# Substitutions in a minibinder against a Culicoides gamma-glutamylcyclotransferase family protein

The target is a gamma-glutamylcyclotransferase family protein from Culicoides. Its site combines aromatic and aliphatic side chains with histidines and acidic residues, spread over helices, strands and loops.

Target sequence: MSLVRVFLYGTLKRGQPNYHWLTNPDHGYAKFICDAITVEKFPLIIASRFNIPFLLNIPGKGHQIKGEVYEIDEKMLHNLDKLEDYPSLYGREVKRVRKRDGTSEIMECVTYYLKNPPESLLKLEFLDEYLDSDEKKFKPEEYEEFTFDDLIN

The 71-residue binder meets this site mainly through its first helix.

Starting sequence: NEEEREKRKEEFRMVRQIYFMKSLSYLLRIHKAEKEGSEESKKEAEKLKAELAQAKADFLAYKAAYEAANQ

All structures and binding changes are predicted, not measured. Each mutant is made from and compared with the baseline, the best design so far. Residues belong to the binder unless marked as the target's.

## Histidine 31 to tyrosine, lysine 32 to glutamine

After these substitutions, the binder is predicted to bind about as before. Tyr31 keeps target Phe148 and adds target Pro118, while Gln32 hydrogen-bonds to the backbone of target Asn116. The extra contacts bring no evident benefit, and the baseline stands.

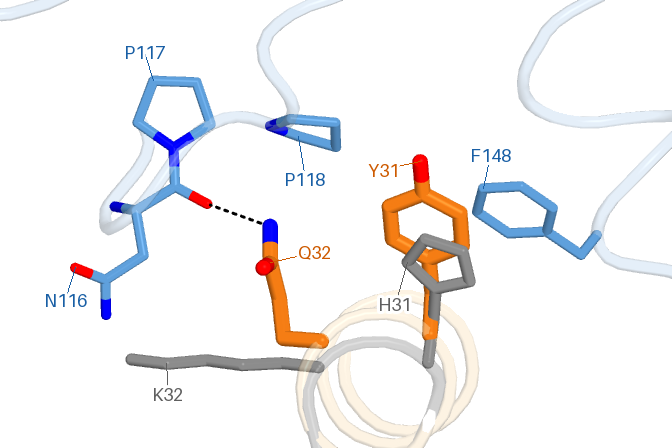
Histidine 31 to tyrosine and lysine 32 to glutamine (old gray, new orange), with target Asn116, Pro118 and Phe148 (blue). Throughout, dashed lines are the polar contacts of just the one model drawn; the text goes by what most predictions agree on, which may be fewer bonds.

## Glutamine 17 to methionine, phenylalanine 20 to tyrosine

Given this pair, the binder is expected to bind no differently. Met17 adds target Phe138, but Tyr20 retains only target Phe146 from its hydrophobic cluster. Gain and loss may cancel, and neither substitution is kept.

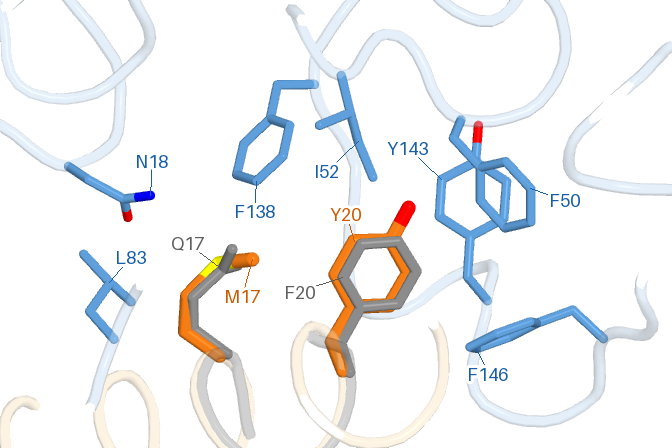
Glutamine 17 to methionine and phenylalanine 20 to tyrosine, with target Leu83, Phe138 and Phe146.

## Arginine 16 to asparagine, phenylalanine 20 to methionine, leucine 24 to valine

Introducing these gives no predicted shift in binding, so the baseline stays. Asn16 and Met20 pick up target Pro140. Val24 loses target Phe54 but keeps the other hydrophobic partners, suggesting that a smaller aliphatic residue suffices.

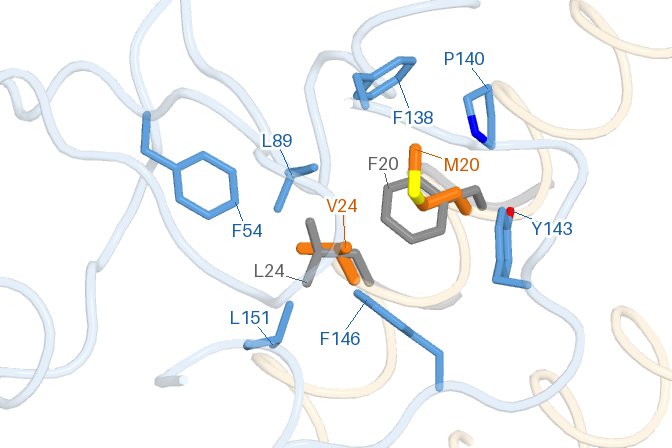
Phenylalanine 20 to methionine and leucine 24 to valine, with target Phe54, Pro140 and Phe146.

## Glutamate 10 to aspartate, phenylalanine 20 to leucine

Bearing both, the binder has unchanged predicted strength. Asp10 still meets target His20, and Leu20 exchanges target Phe50 for target Phe138, so an aromatic ring appears optional. Neither is retained.

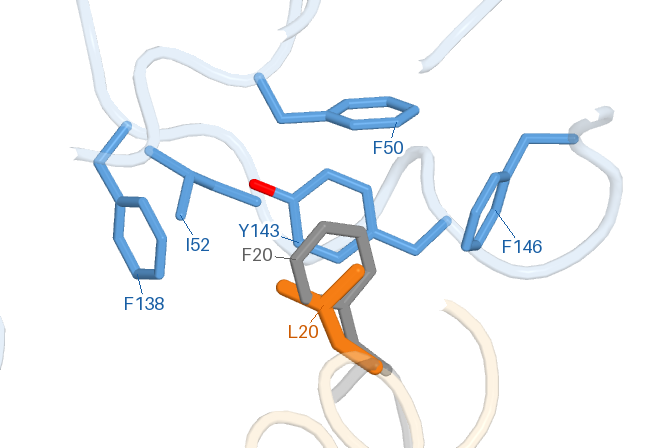
Phenylalanine 20 to leucine, with target Phe50, Ile52 and Phe138.

## Methionine 14 to arginine, leucine 28 to serine

This mutant is predicted to be far looser than the baseline and is discarded. It cannot be placed reliably on the target. Met14 lies against target Trp21 and His27, and Leu28 against target Pro118, Phe148 and Leu151, so either polar replacement could disrupt packing.

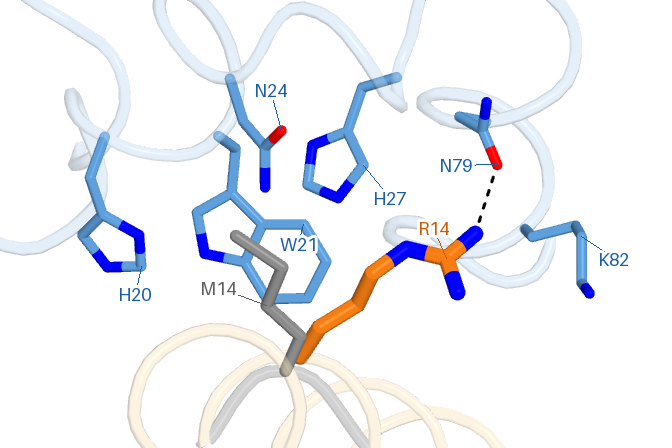
Methionine 14 to arginine, with target Trp21 and His27.

## Methionine 14 to aspartate, leucine 60 to glutamine

This mutant is computed to be tighter and becomes the baseline. Asp14 stays against target Trp21 and hydrogen-bonds to target His27, while Gln60, on the second helix, only grazes target Glu144. The hydrogen bond is a plausible cause, though neither substitution is tested alone.

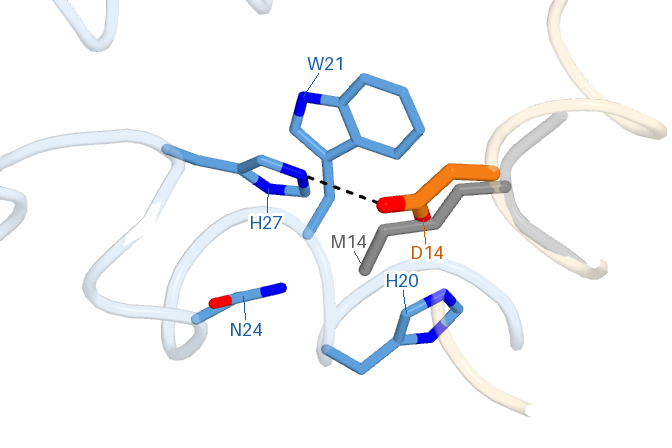
Methionine 14 to aspartate, with target Trp21 and His27.

## Arginine 16 to lysine, lysine 63 to methionine

After these changes, predicted binding is about the same, and the baseline holds. Lys16 keeps target Tyr143 but loses target Pro140. Met63 gives up the salt bridge to target Glu144, which therefore seems dispensable.

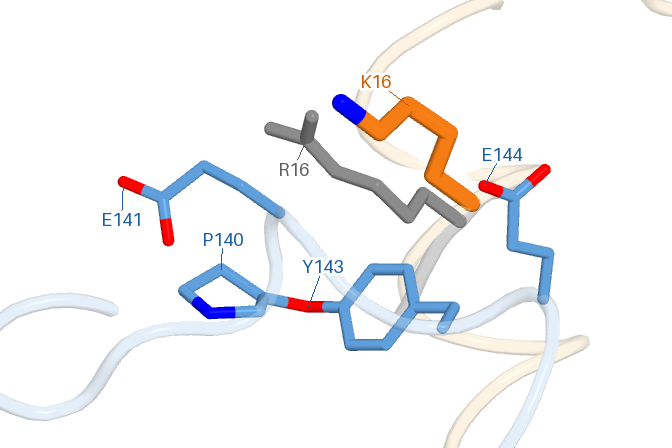
Arginine 16 to lysine, with target Pro140 and Tyr143.

## Arginine 16 to threonine, lysine 22 to arginine, leucine 24 to phenylalanine

Given these three, the binder is predicted to bind worse, and they are dropped. Thr16 shifts to target Glu141, and Arg22, though still positive, loses the salt bridge to target Asp85. Phe24 reaches target Phe50 and Ile52 but may be too bulky.

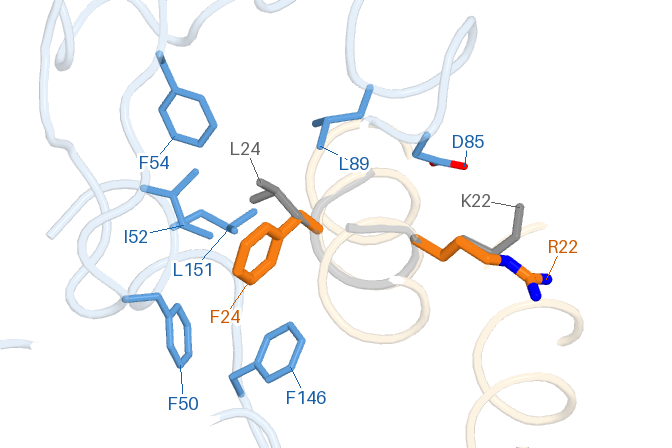
Lysine 22 to arginine and leucine 24 to phenylalanine, with target Ile52, Asp85 and Phe146.

## Arginine 16 to methionine, leucine 24 to histidine

Introducing this pair brings a predicted decline, so the baseline stays. Met16 trades target Tyr143 for target Glu141. His24 puts a polar ring among target Ile52, Leu89, Phe146 and Leu151, probably a poor match for such oily surroundings.

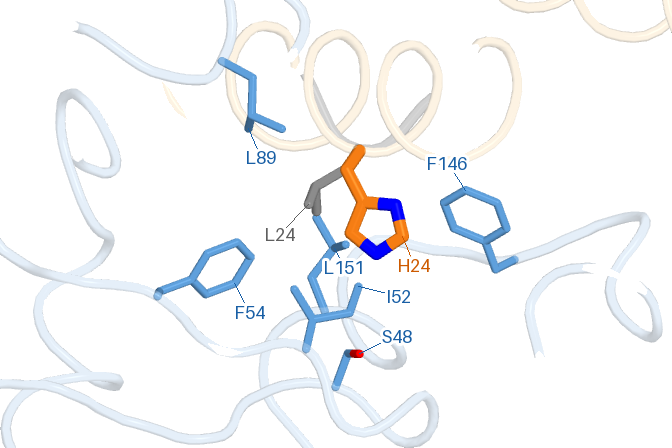
Leucine 24 to histidine, with target Leu89, Phe146 and Leu151.

## Lysine 7 to phenylalanine, phenylalanine 20 to leucine, lysine 63 to aspartate

Bearing these, the binder is expected to bind less strongly, and none is kept. Salt bridges to target Asp26, Glu144 and Glu145 disappear. Since Leu20 is tolerated elsewhere, reduced positive charge facing an acidic surface is the likelier cause.

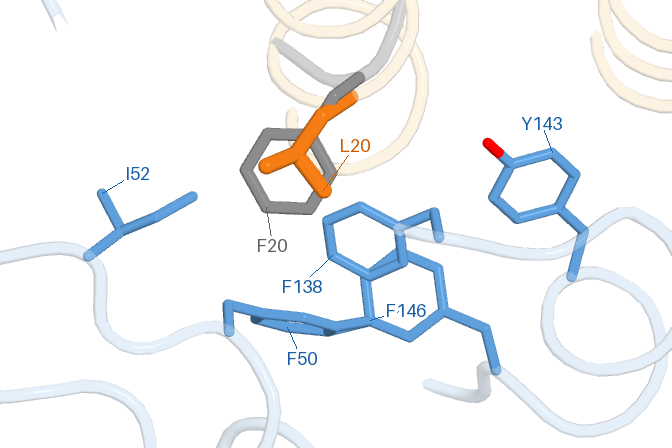
Phenylalanine 20 to leucine, with target Phe50, Phe138 and Phe146.

## Phenylalanine 20 to leucine, lysine 32 to arginine

This mutant is predicted to be on par with the baseline, which remains. Leu20 leaves target Phe50 and Ile52 for target Pro140, again suggesting an adaptable position. Arg32 rests more fully on target Asn116.

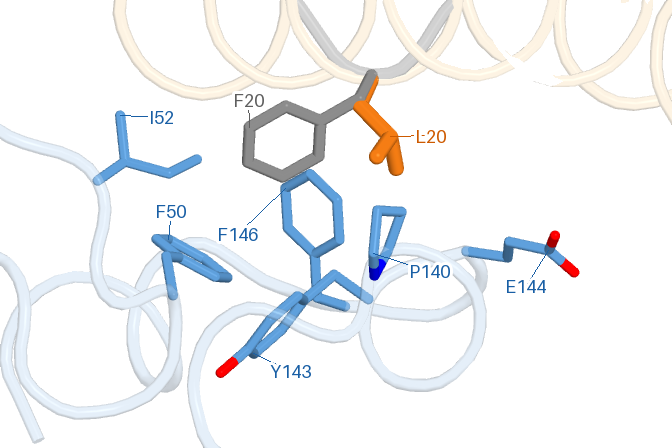
Phenylalanine 20 to leucine, with target Pro140, Tyr143 and Phe146.

## Lysine 22 to tyrosine, leucine 24 to phenylalanine

This combination is modelled as looser and is set aside. Tyr22 cannot form the salt bridge to target Asp85, and Phe24 loses target Phe146. Because Phe24 again accompanies the loss of Lys22, their effects cannot be separated.

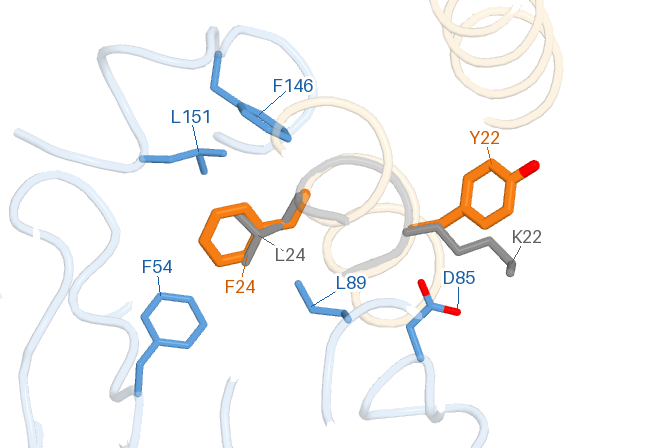
Lysine 22 to tyrosine and leucine 24 to phenylalanine, with target Asp85, Leu89 and Phe146.

## Aspartate 14 to lysine, arginine 29 to asparagine

After these substitutions, the binder is predicted to bind more loosely, so neither is kept. Lys14 hydrogen-bonds to target Asn79 instead of target His27, and Asn29 bonds to target Ser88. Together with the Arg14 mutant, this suggests that position 14 disfavors long, positive side chains.

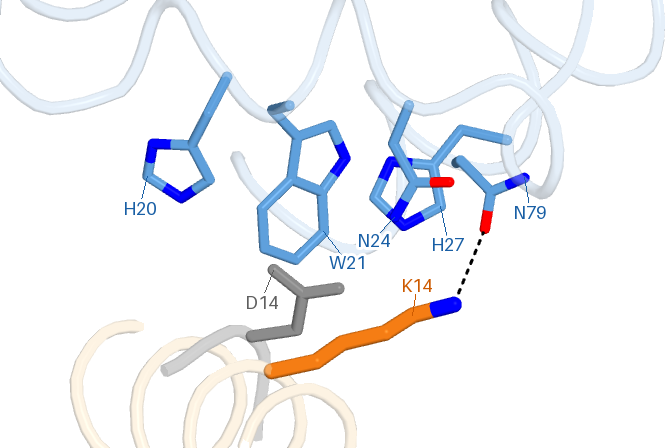
Aspartate 14 to lysine, with target Trp21, His27 and Asn79.

## Phenylalanine 20 to tyrosine, phenylalanine 59 to asparagine

Given both, the binder is expected to bind no differently, leaving the baseline in place. Tyr20 preserves most of the packing of Phe20. Asn59 loses contact with target Glu144, apparently at little cost.

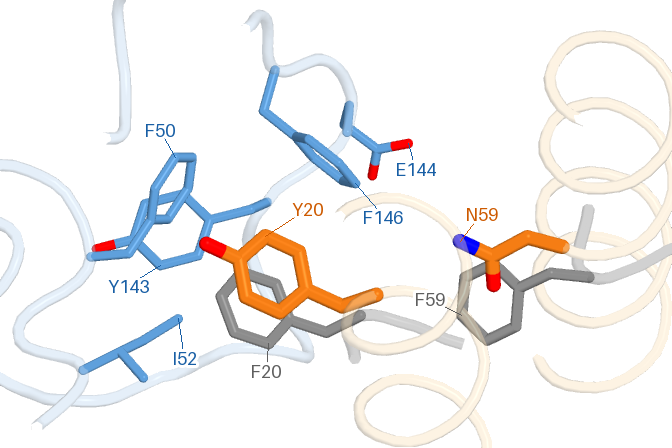
Phenylalanine 20 to tyrosine and phenylalanine 59 to asparagine, with target Phe50, Glu144 and Phe146.

## Isoleucine 18 to tryptophan, histidine 31 to methionine

Introducing these yields a decline in modelled binding, and both are dropped. Trp18 adds target Leu83, but Met31 and Leu28 both lose target Phe148. Either the large ring or the removal of His31 may unsettle the helix's packing.

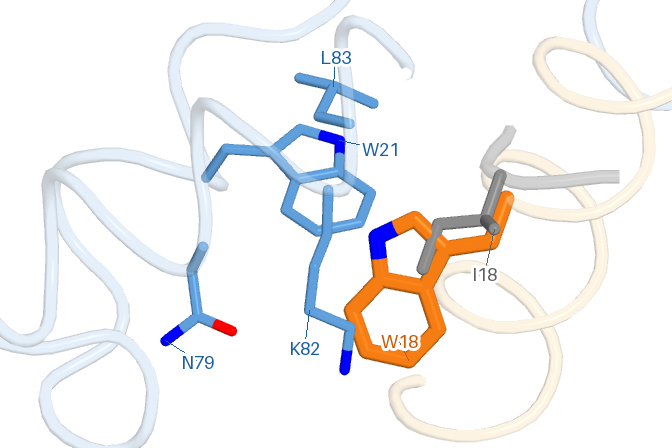
Isoleucine 18 to tryptophan, with target Trp21, Lys82 and Leu83.

## Arginine 13 to valine, glutamine 17 to aspartate, leucine 24 to isoleucine

Bearing all three, the binder is predicted to bind more strongly and becomes the baseline. Where Gln17 leans on target Leu83, Asp17 hydrogen-bonds to target His20 and Trp21, whose ring NH groups suit a carboxylate. Val13 keeps target His20, and Ile24 swaps target Phe54 for target Ile52. The new bonds may explain the gain, but any of the three could contribute.

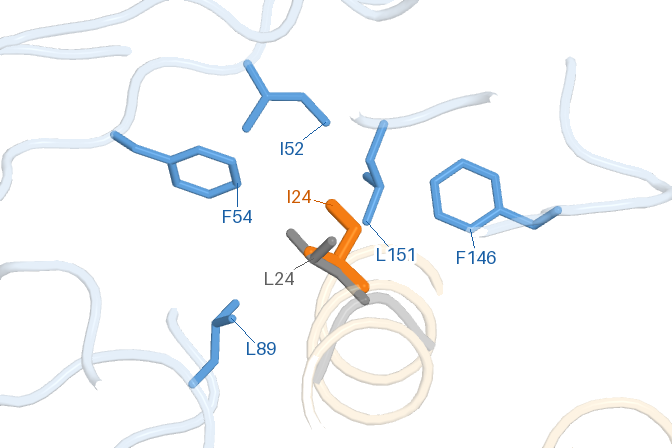
Leucine 24 to isoleucine, with target Ile52, Phe54 and Phe146.

## Glutamate 11 to arginine, leucine 52 to tyrosine

This mutant is expected to be tighter than the baseline and replaces it. Position 11 makes no lasting contact before or after, and Tyr52 merely brushes target Phe146. Lys63 gains packing against target Glu144, but the contacts do not clearly explain the improvement.

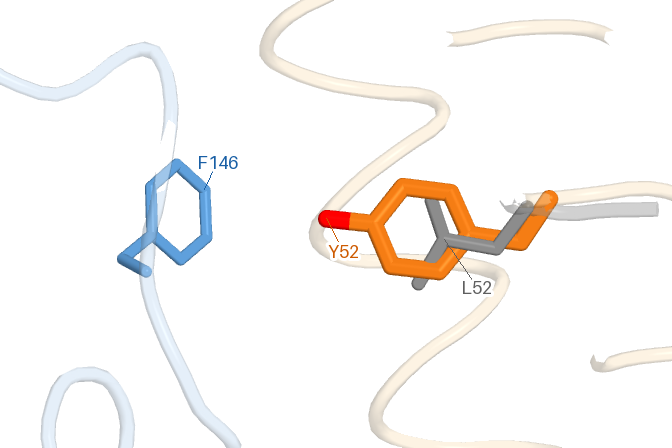
Leucine 52 to tyrosine, with target Phe146.

## Aspartate 17 to phenylalanine, lysine 22 to valine, serine 25 to alanine

This combination is computed to be far looser than the baseline and is rejected. Phe17 forfeits the hydrogen bonds to target His20 and Trp21, while Val22 and Ala25 remove the salt bridge and hydrogen bond to target Asp85. Losing these polar anchors together plausibly explains the large drop.

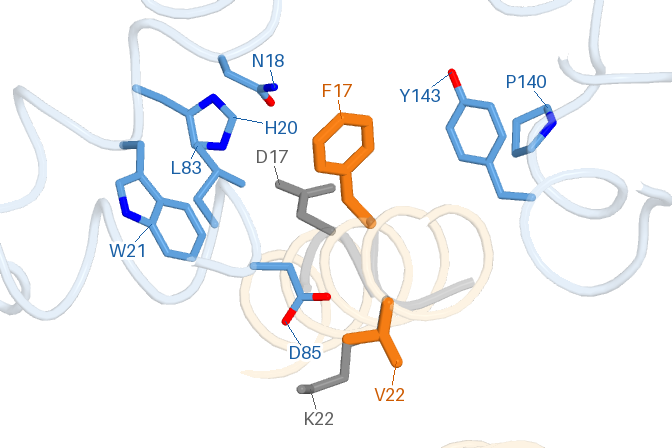
Aspartate 17 to phenylalanine and lysine 22 to valine, with target His20, Trp21 and Asp85.

## Final design and target preferences

The best design carries Arg11, Val13, Asp14, Asp17, Ile24, Tyr52 and Gln60. It is predicted to bind far better than the starting design, with a confidently modelled interface.

Final sequence: NEEEREKRKERFVDVRDIYFMKSISYLLRIHKAEKEGSEESKKEAEKLKAEYAQAKADFQAYKAAYEAANQ

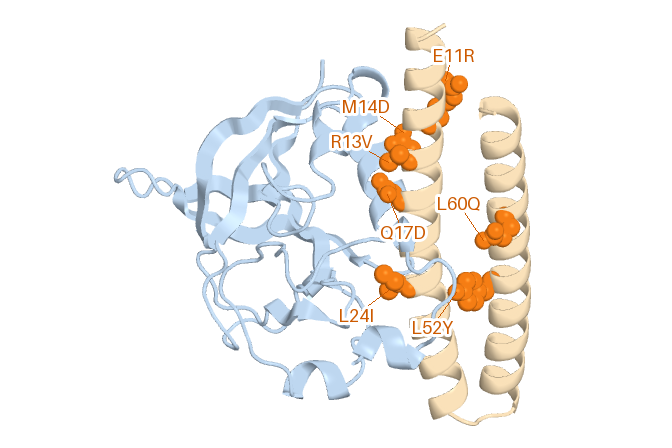
The final complex, with the target pale blue, the binder pale orange and substituted side chains as orange spheres.

The predictions favor a first helix that combines hydrophobic packing with polar anchors. Phe20, Ile24, Leu27 and Leu28 cover the patch around target Phe146 and Leu151, while Met21 meets target Leu83 and Tyr90. Position 20 accepts leucine, methionine or tyrosine, whereas position 24 appears to prefer branched aliphatic residues. The favored anchors are aspartates at 14 and 17, facing target His20, Trp21 and His27, and Lys22 and Ser25, facing target Asp85. Lysines at 7, 56 and 63 complement other target acids.

Although inferred from combined substitutions, the features to avoid are positive charge at 14, rings at 24, extra bulk at 18, a small polar residue at 28, and removal of the polar partners of target His20, Trp21 and Asp85.